Designing a nanobody against a pyridoxamine 5'-phosphate oxidase N-terminal domain-containing protein

Target sequence: MITQEMKDLINNQLAMVATVDAKGQPNIGPKRSMRLWDDKTFIYNENTDGQTRINIEDNGKIEIAFVDRERLLGYRFVGTAEIQTEGAYYEAAKKWAQGRMGVPKAVGIIHVERIFNLQSGANAGKEINSESN

Starting nanobody, numbered sequentially along the chain: QVQLQESGGGLVQAGGSLRLSCAASGSISIIFEMGWYRQAPGKEREFVATIEIGGNTNYADSVKGRFTISRDNAKNTVYLQMNSLKPEDTAVYYCAVFAVPPGSNSKGKDYWGQGTQVTVSS

Folding the sequences together gives this model.
Amino acid sequence: MITQEMKDLINNQLAMVATVDAKGQPNIGPKRSMRLWDDKTFIYNENTDGQTRINIEDNGKIEIAFVDRERLLGYRFVGTAEIQTEGAYYEAAKKWAQGRMGVPKAVGIIHVERIFNLQSGANAGKEINSESN
Amino acid sequence: QVQLQESGGGLVQAGGSLRLSCAASGSISIIFEMGWYRQAPGKEREFVATIEIGGNTNYADSVKGRFTISRDNAKNTVYLQMNSLKPEDTAVYYCAVFAVPPGSNSKGKDYWGQGTQVTVSS
Repeated sequence: MITQEMKDLINNQLAMVATVDAKGQPNIGPKRSMRLWDDKTFIYNENTDGQTRINIEDNGKIEIAFVDRERLLGYRFVGTAEIQTEGAYYEAAKKWAQGRMGVPKAVGIIHVERIFNLQSGANAGKEINSESN
Repeated sequence: QVQLQESGGGLVQAGGSLRLSCAASGSISIIFEMGWYRQAPGKEREFVATIEIGGNTNYADSVKGRFTISRDNAKNTVYLQMNSLKPEDTAVYYCAVFAVPPGSNSKGKDYWGQGTQVTVSS
């Protein structure tokens, strides 16, 4: 599902994270710690009790975009998120923070459901590899 | 390059107050997070407080209720108001920011100040 090109983008570009509150108001903001746990899962360090965390705890709806203007690459990931304050994901968040500013209050875990191409060309805007069960 | 200049440290009696300031300068597009860390002699550097660009904060348990972090985005400056100081607050206090320089196509990076000494006497 997640290609090496996508992994390179995820590792080098700032993630823009979209969530929504119970009233339908969108929120968008960066999470630099957004990274793959495995080929279906992102984690990010939640350092505050900000709107992203509030929205995830309310409804779990999330989208993540990565764009590299220089290389003209882009992908959007659609999924469902949850917040944890203990366990293996949280221990990984604490380890990631070593040597970096910021201390996680929690870890966000995103289960990827759909991927869309944002790059120009014949496949612009198309969903990538919506495989059968 | 981003440069950080801390100020406001010094010697103070227990129960007293200090306000630290840290101004960021240089090639800066966006400062997403600003914060304070401290290091006492013989100890590892420890987290004190952070503030995100939107104003959300995080504090170490040892300073909650006594210290307040704030930022002035127009001046690219972060402050730490330290009240009810204790001898165990004695340390070198380091300013840190997570920022992206202009024209950057990257996640950005952390920048660290030189530190300012805070000494709390009995």

Every structure and binding outcome here comes from computation rather than experiment.

Problem: Would the binder bind better or worse after mutating alanine 96 to arginine in CDR3?

Solution: Far worse, by prediction. Ala96 rests against the target's Met101, and with arginine the binder has no reliable placement. A long, charged side chain probably fits badly where a methyl group meets a hydrophobic partner. The starting design remains the current lead.

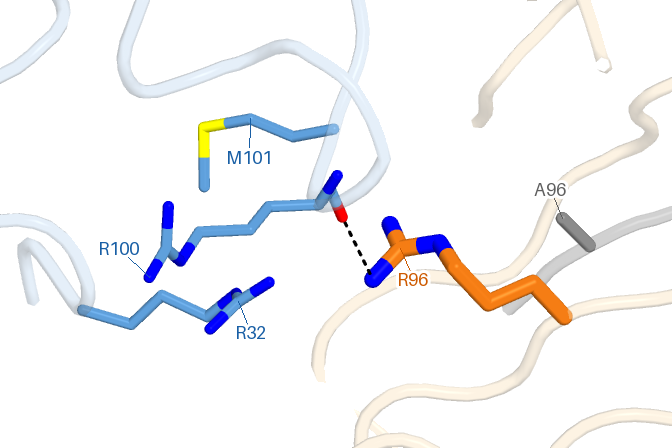
Alanine 96 to arginine, with the old side chain gray, the new one orange, and target Arg32, Arg100 and Met101 blue. Here and below, any dashes link polar atoms that lie close in one sampled model; the text counts only contacts that most of the models share.

Problem: If the goal is tighter binding, is the CDR3 mutation valine 97 to methionine worth synthesizing?

Solution: Probably not; predicted binding looks unchanged. Either side chain only grazes the target's Met101, so the extra length seems to offer little. Elsewhere, binder Asn105 gains contact with target Glu70, while binder Glu33 loses its hydrogen bond to target Asn47. Valine stays.

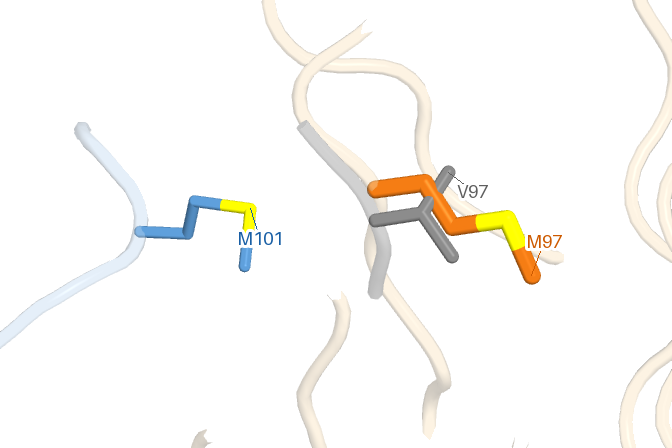
Valine 97 to methionine, beside target Met101.

Problem: Is asparagine 58 to lysine, in CDR2, bad news for binding?

Solution: Yes, binding is expected to suffer. Asn58 hydrogen-bonds to the target's backbone at Asn47 and Val103 and leans on its Lys105. Lysine finds no lasting contact, and binder Glu33 and Glu52 lose hydrogen bonds too. The short amide probably suits this backbone better than a long, positive side chain near another lysine. Asparagine is kept.

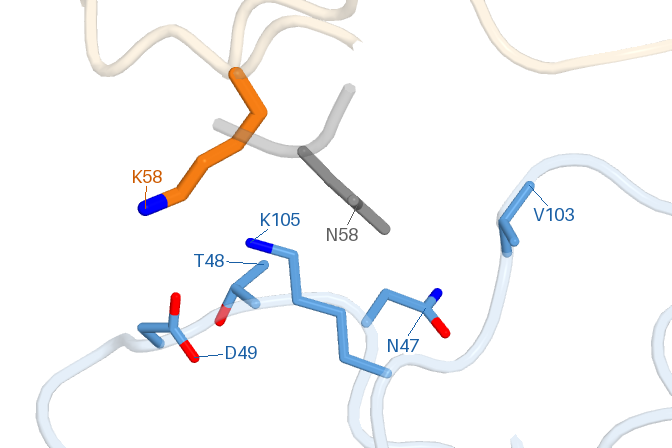
Asparagine 58 to lysine, with target Asn47, Val103 and Lys105.

Problem: Would valine 97 to isoleucine be a gain or a loss for binding?

Solution: Neither, in the model. Isoleucine skims the target's Met101 just as valine and methionine do, suggesting that this CDR3 position contributes little directly. The current lead is unchanged.

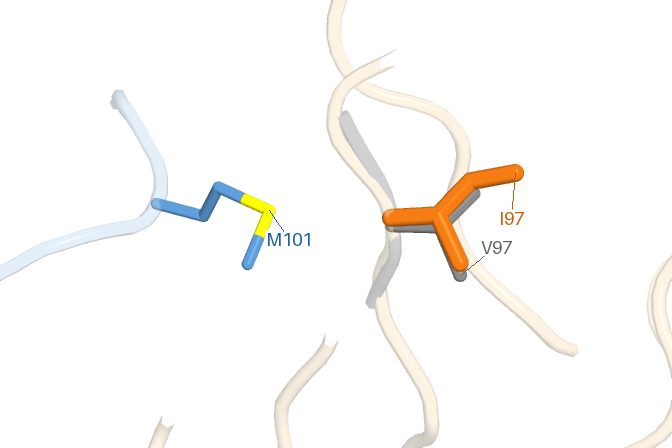
Valine 97 to isoleucine, beside target Met101.

Problem: Is this binder improved by aspartate 110 to tryptophan in CDR3?

Solution: It appears not; predicted binding worsens sharply. Asp110 forms a salt bridge with the target's Arg32, and both touches its Met101 and hydrogen-bonds to that residue's backbone. Tryptophan leaves the complex without a dependable structure. Its large, rigid ring may not fit, though this step alone cannot separate added bulk from lost polar contacts. The mutation is dropped.

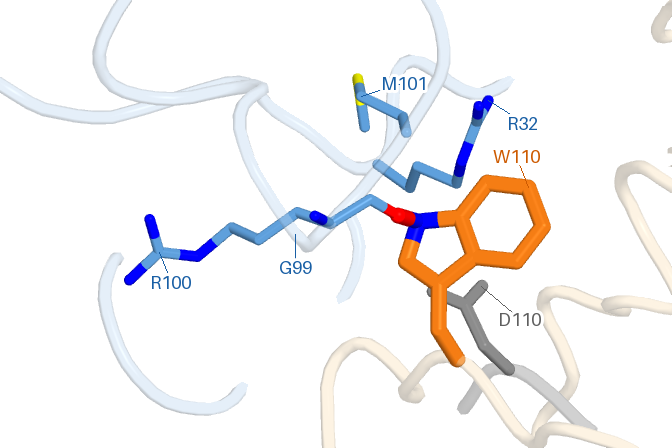
Aspartate 110 to tryptophan, with target Arg32, Arg100 and Met101.

Problem: Do glutamate 33 to methionine in CDR1 and phenylalanine 98 to tyrosine in CDR3 together make this binder stickier?

Solution: Yes, stickier by prediction, and the double mutant becomes the current lead. Met33 keeps glutamate's contact with the target's Met101 but gives up the hydrogen bond to its Asn47. Tyr98 lies against target Arg32, whereas phenylalanine also reaches Met101. Binder Glu52 loses a hydrogen bond to target Thr48, along with an unfavorable closeness to the negative charge of target Glu46. A more hydrophobic neighbor for Met101 and less repulsion could explain the gain, but neither mutation can be credited alone.

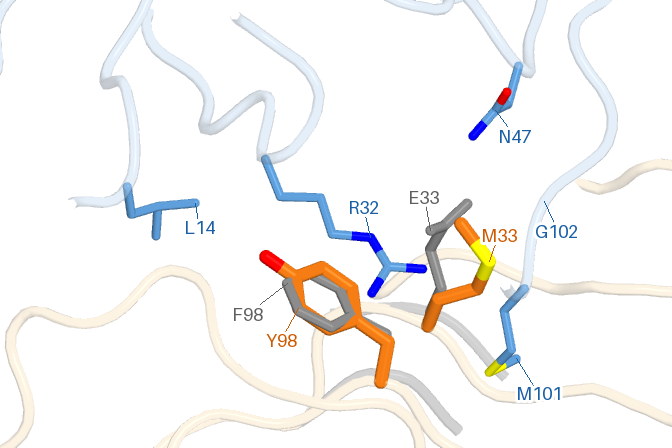
Glutamate 33 to methionine and phenylalanine 98 to tyrosine, with target Arg32, Asn47 and Met101.

Problem: Would binding be better or worse after asparagine 56 to tyrosine in CDR2?

Solution: Neither; it is predicted to be similar. Asn56 sits against the target's Thr48, and tyrosine extends the contact to Gly50 in the same loop. Touching more surface does not necessarily help, and asparagine stays.

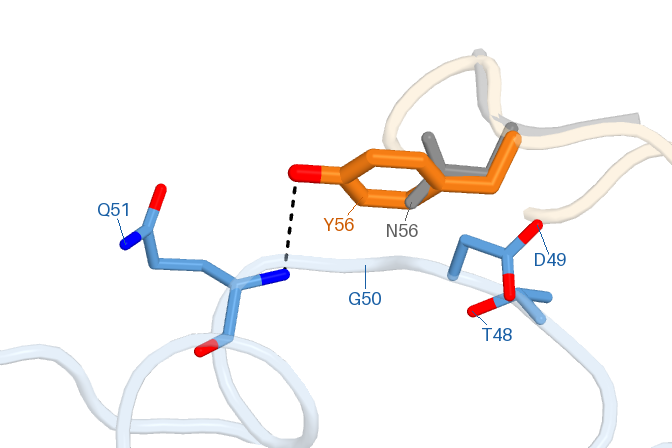
Asparagine 56 to tyrosine, with target Thr48 and Gly50.

Problem: For tighter binding, is the CDR3 mutation asparagine 105 to aspartate worth making?

Solution: No, it is expected to bind far worse. In the current lead, Asn105 shares a backbone-to-backbone hydrogen bond with the target's Leu14. Aspartate loses it and merely brushes target Asn12 and Gln13. Since the two side chains have nearly the same shape, charge is the likely cause, perhaps through repulsion from target Asp68 and Glu70. Asparagine is retained.

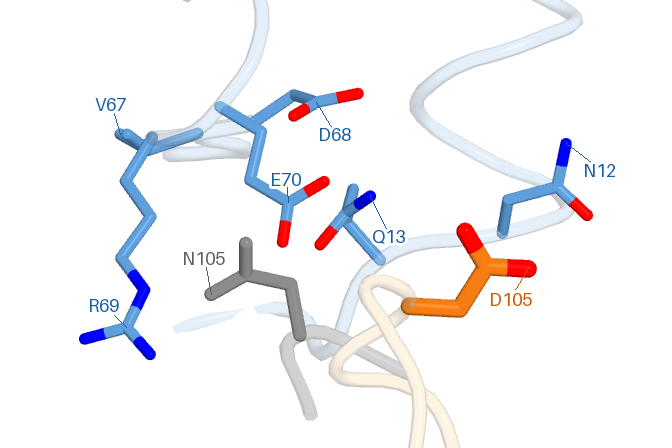
Asparagine 105 to aspartate, with target Asn12, Gln13, Asp68 and Glu70.

Problem: Is phenylalanine 32 to valine, in the binder's CDR1, bad news for binding?

Solution: Yes, modelled binding suffers. Phe32 covers the target's Leu14 and Pro30, while valine holds no stable contact. It is still hydrophobic but probably too short to reach this patch, and it is not carried forward.

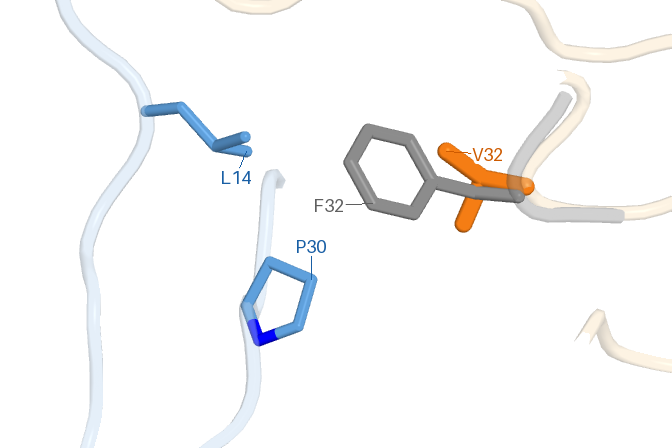
Phenylalanine 32 to valine, with target Leu14 and Pro30.

Problem: Would phenylalanine 32 to leucine be a gain or a loss for binding?

Solution: A predicted gain, and leucine joins the current lead. It keeps the contact with target Pro30, though not with Leu14. Meanwhile binder Asn58 settles against target Asn47, and binder Asn105 against target Val67. Leucine reaches farther than valine and is less bulky than phenylalanine, which may let it hold the patch while the other loops seat more closely.

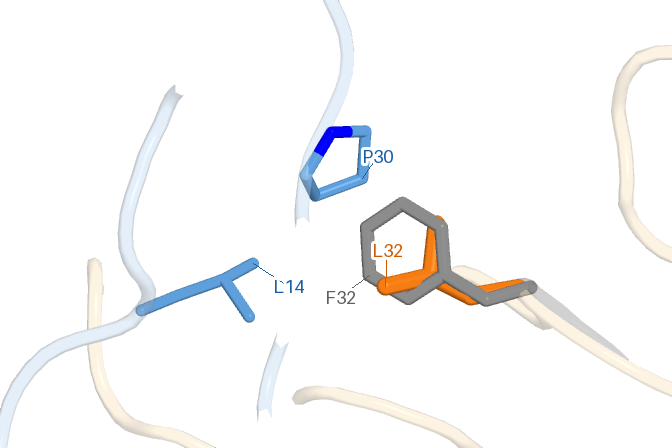
Phenylalanine 32 to leucine, with target Leu14 and Pro30.

Problem: Is this binder improved by tyrosine 98 to arginine in CDR3?

Solution: It appears not; computed binding falls steeply. Tyr98 lies against the target's Arg32, and the variant yields no trustworthy bound arrangement. An aromatic ring is a good partner for arginine's flat, positive end, whereas a second arginine would likely repel it. Tyrosine stays.

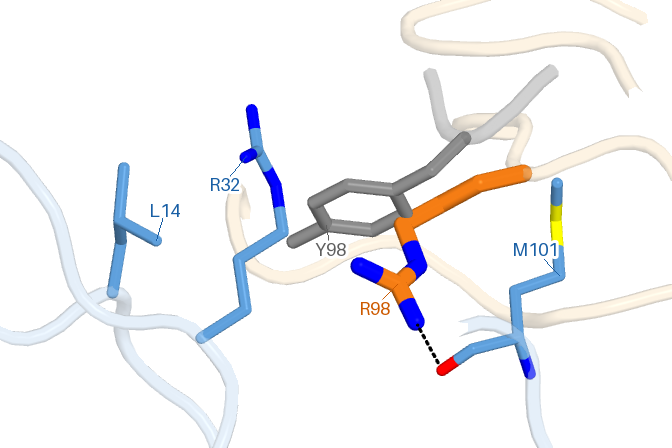
Tyrosine 98 to arginine, with target Leu14, Arg32 and Met101.

Problem: Does aspartate 110 to leucine, in CDR3, make this binder stickier?

Solution: Yes, the model finds it stickier, and this becomes the current lead. Leucine gives up the salt bridge to target Arg32 and the hydrogen bond to the Met101 backbone, and nestles against the target's Arg100 and Met101. Binder Leu32 now reaches target Leu14, and binder Glu52 forms a salt bridge with target Lys31. The binder's Thr50 gains contact with Met101 as its Trp112 loses it. Aspartate's polar contacts are evidently replaceable, so tryptophan's trouble here is more likely its size or shape.

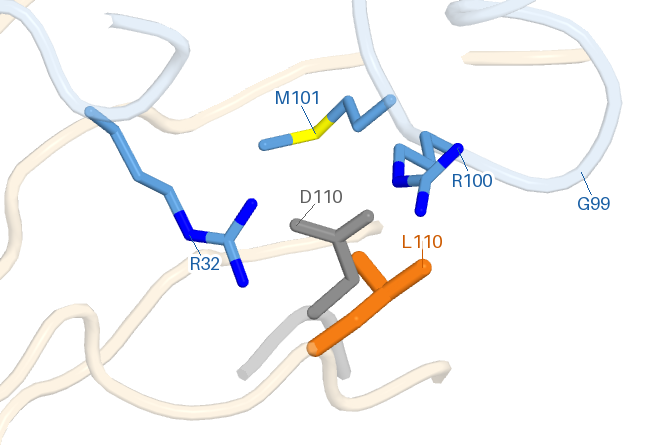
Aspartate 110 to leucine, with target Arg32, Arg100 and Met101.

Problem: Would the binder bind better or worse after tyrosine 98 to proline?

Solution: Far worse, according to the prediction. In the current lead, Tyr98 touches the target's Arg32 and Met101 and hydrogen-bonds to the Met101 backbone. Proline touches both but loses that bond. Binder Ile53 also leaves target Pro30, and binder Asn105 leaves target Val67, although binder Tyr37 gains a hydrogen bond to the backbone of target Arg100. Proline lacks an aromatic face and restricts the backbone, so it may distort CDR3. Tyrosine is kept.

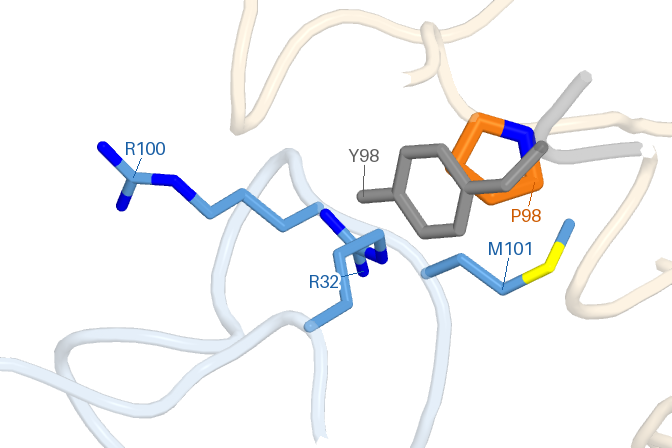
Tyrosine 98 to proline, with target Arg32, Arg100 and Met101.

Problem: Is lysine 107 to glycine, in CDR3, worth synthesizing for tighter binding?

Solution: No, predicted binding is much weaker. Lys107 hydrogen-bonds to the target's backbone at Ile10 and Met34 and runs alongside its Asn11, Asn12, Gln13 and Arg32. The lysine's own backbone also bonds to target Asn12 and Arg32. With glycine, the binder's position becomes uncertain, probably because an anchor is gone and the loop is more flexible. Lysine stays.

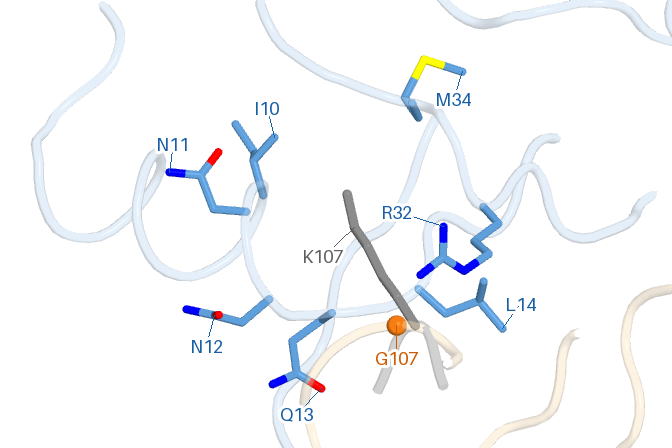
Lysine 107 to glycine, laid onto the earlier design's pose, with target Ile10, Asn12, Arg32 and Met34.

Problem: Is asparagine 105 to tyrosine bad news for binding?

Solution: No, the prediction is neutral. Tyrosine preserves the backbone bond to target Leu14 and the contact with target Val67, but loses asparagine's hydrogen bond to the Val67 backbone. Binder Lys107 gains bonds to the target's backbone at Gln13 and Arg32, while binder Asn58 loses its packing against target Asn47. Tolerance of a large, uncharged ring supports charge as the trouble with aspartate. The current lead keeps asparagine.

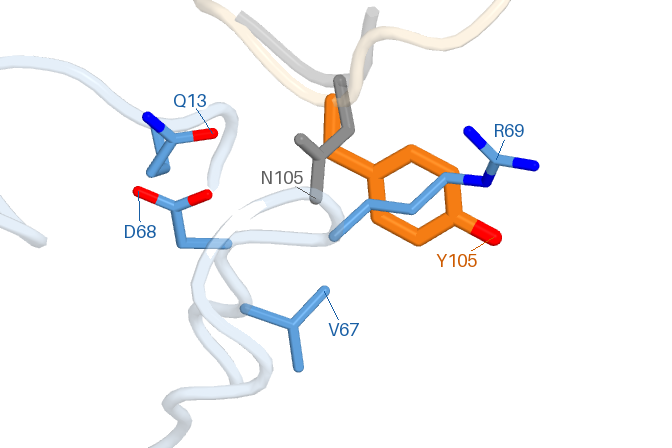
Asparagine 105 to tyrosine, with target Gln13, Val67 and Asp68.

Problem: Would serine 106 to lysine, in CDR3, be a gain or a loss?

Solution: A predicted loss, so serine stays. Ser106 only grazes the target's Asn12, Gln13 and Leu14, and lysine adds a faint touch of its Glu70. Farther away, binder Tyr37 and Ile53 lose their packing against target Met101 and Pro30, respectively, and the salt bridge from binder Glu52 to target Lys31 breaks. The local contacts do not explain these losses.

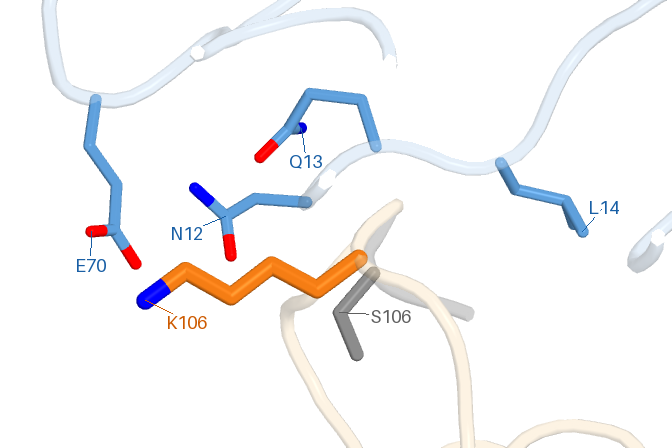
Serine 106 to lysine, with target Asn12, Gln13, Leu14 and Glu70.

The best design combines phenylalanine 32 to leucine, glutamate 33 to methionine, phenylalanine 98 to tyrosine and aspartate 110 to leucine. It is predicted to bind far better than the start, with a confidently modelled interface.

Final sequence: QVQLQESGGGLVQAGGSLRLSCAASGSISIILMMGWYRQAPGKEREFVATIEIGGNTNYADSVKGRFTISRDNAKNTVYLQMNSLKPEDTAVYYCAVYAVPPGSNSKGKLYWGQGTQVTVSS

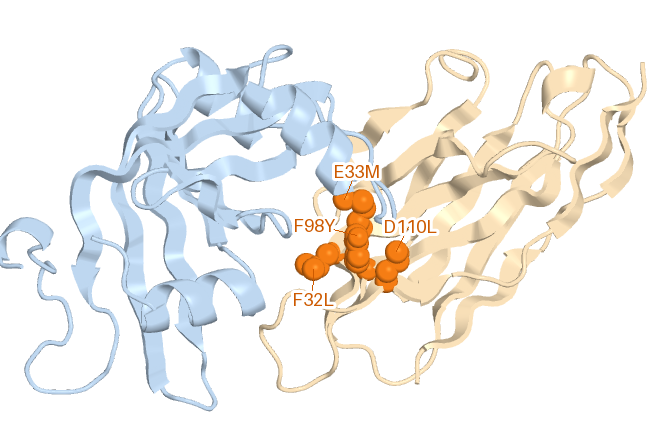
The final complex, with the target pale blue, the binder pale orange and the mutated side chains as orange spheres.

The predictions favor a largely hydrophobic cradle for the target's Met101, built from binder Met33, Tyr37, Thr50, Ala96, Tyr98 and Leu110. Within it, they favor small alanine at 96, an aromatic ring at 98 facing target Arg32, and a medium-sized hydrophobic side chain at 110. Leucine is also the best of the residues tried at binder position 32, against target Leu14 and Pro30.

Around this core, they favor hydrogen bonds to the target's backbone, from the binder's short amide at 58, long lysine at 107 and an uncharged residue at 105. The mutations tried at binder positions 56 and 97 make little difference. The predictions argue against new positive charges at 58, 96, 98 or 106, a negative charge at 105, valine at 32, tryptophan at 110, proline at 98 and glycine at 107.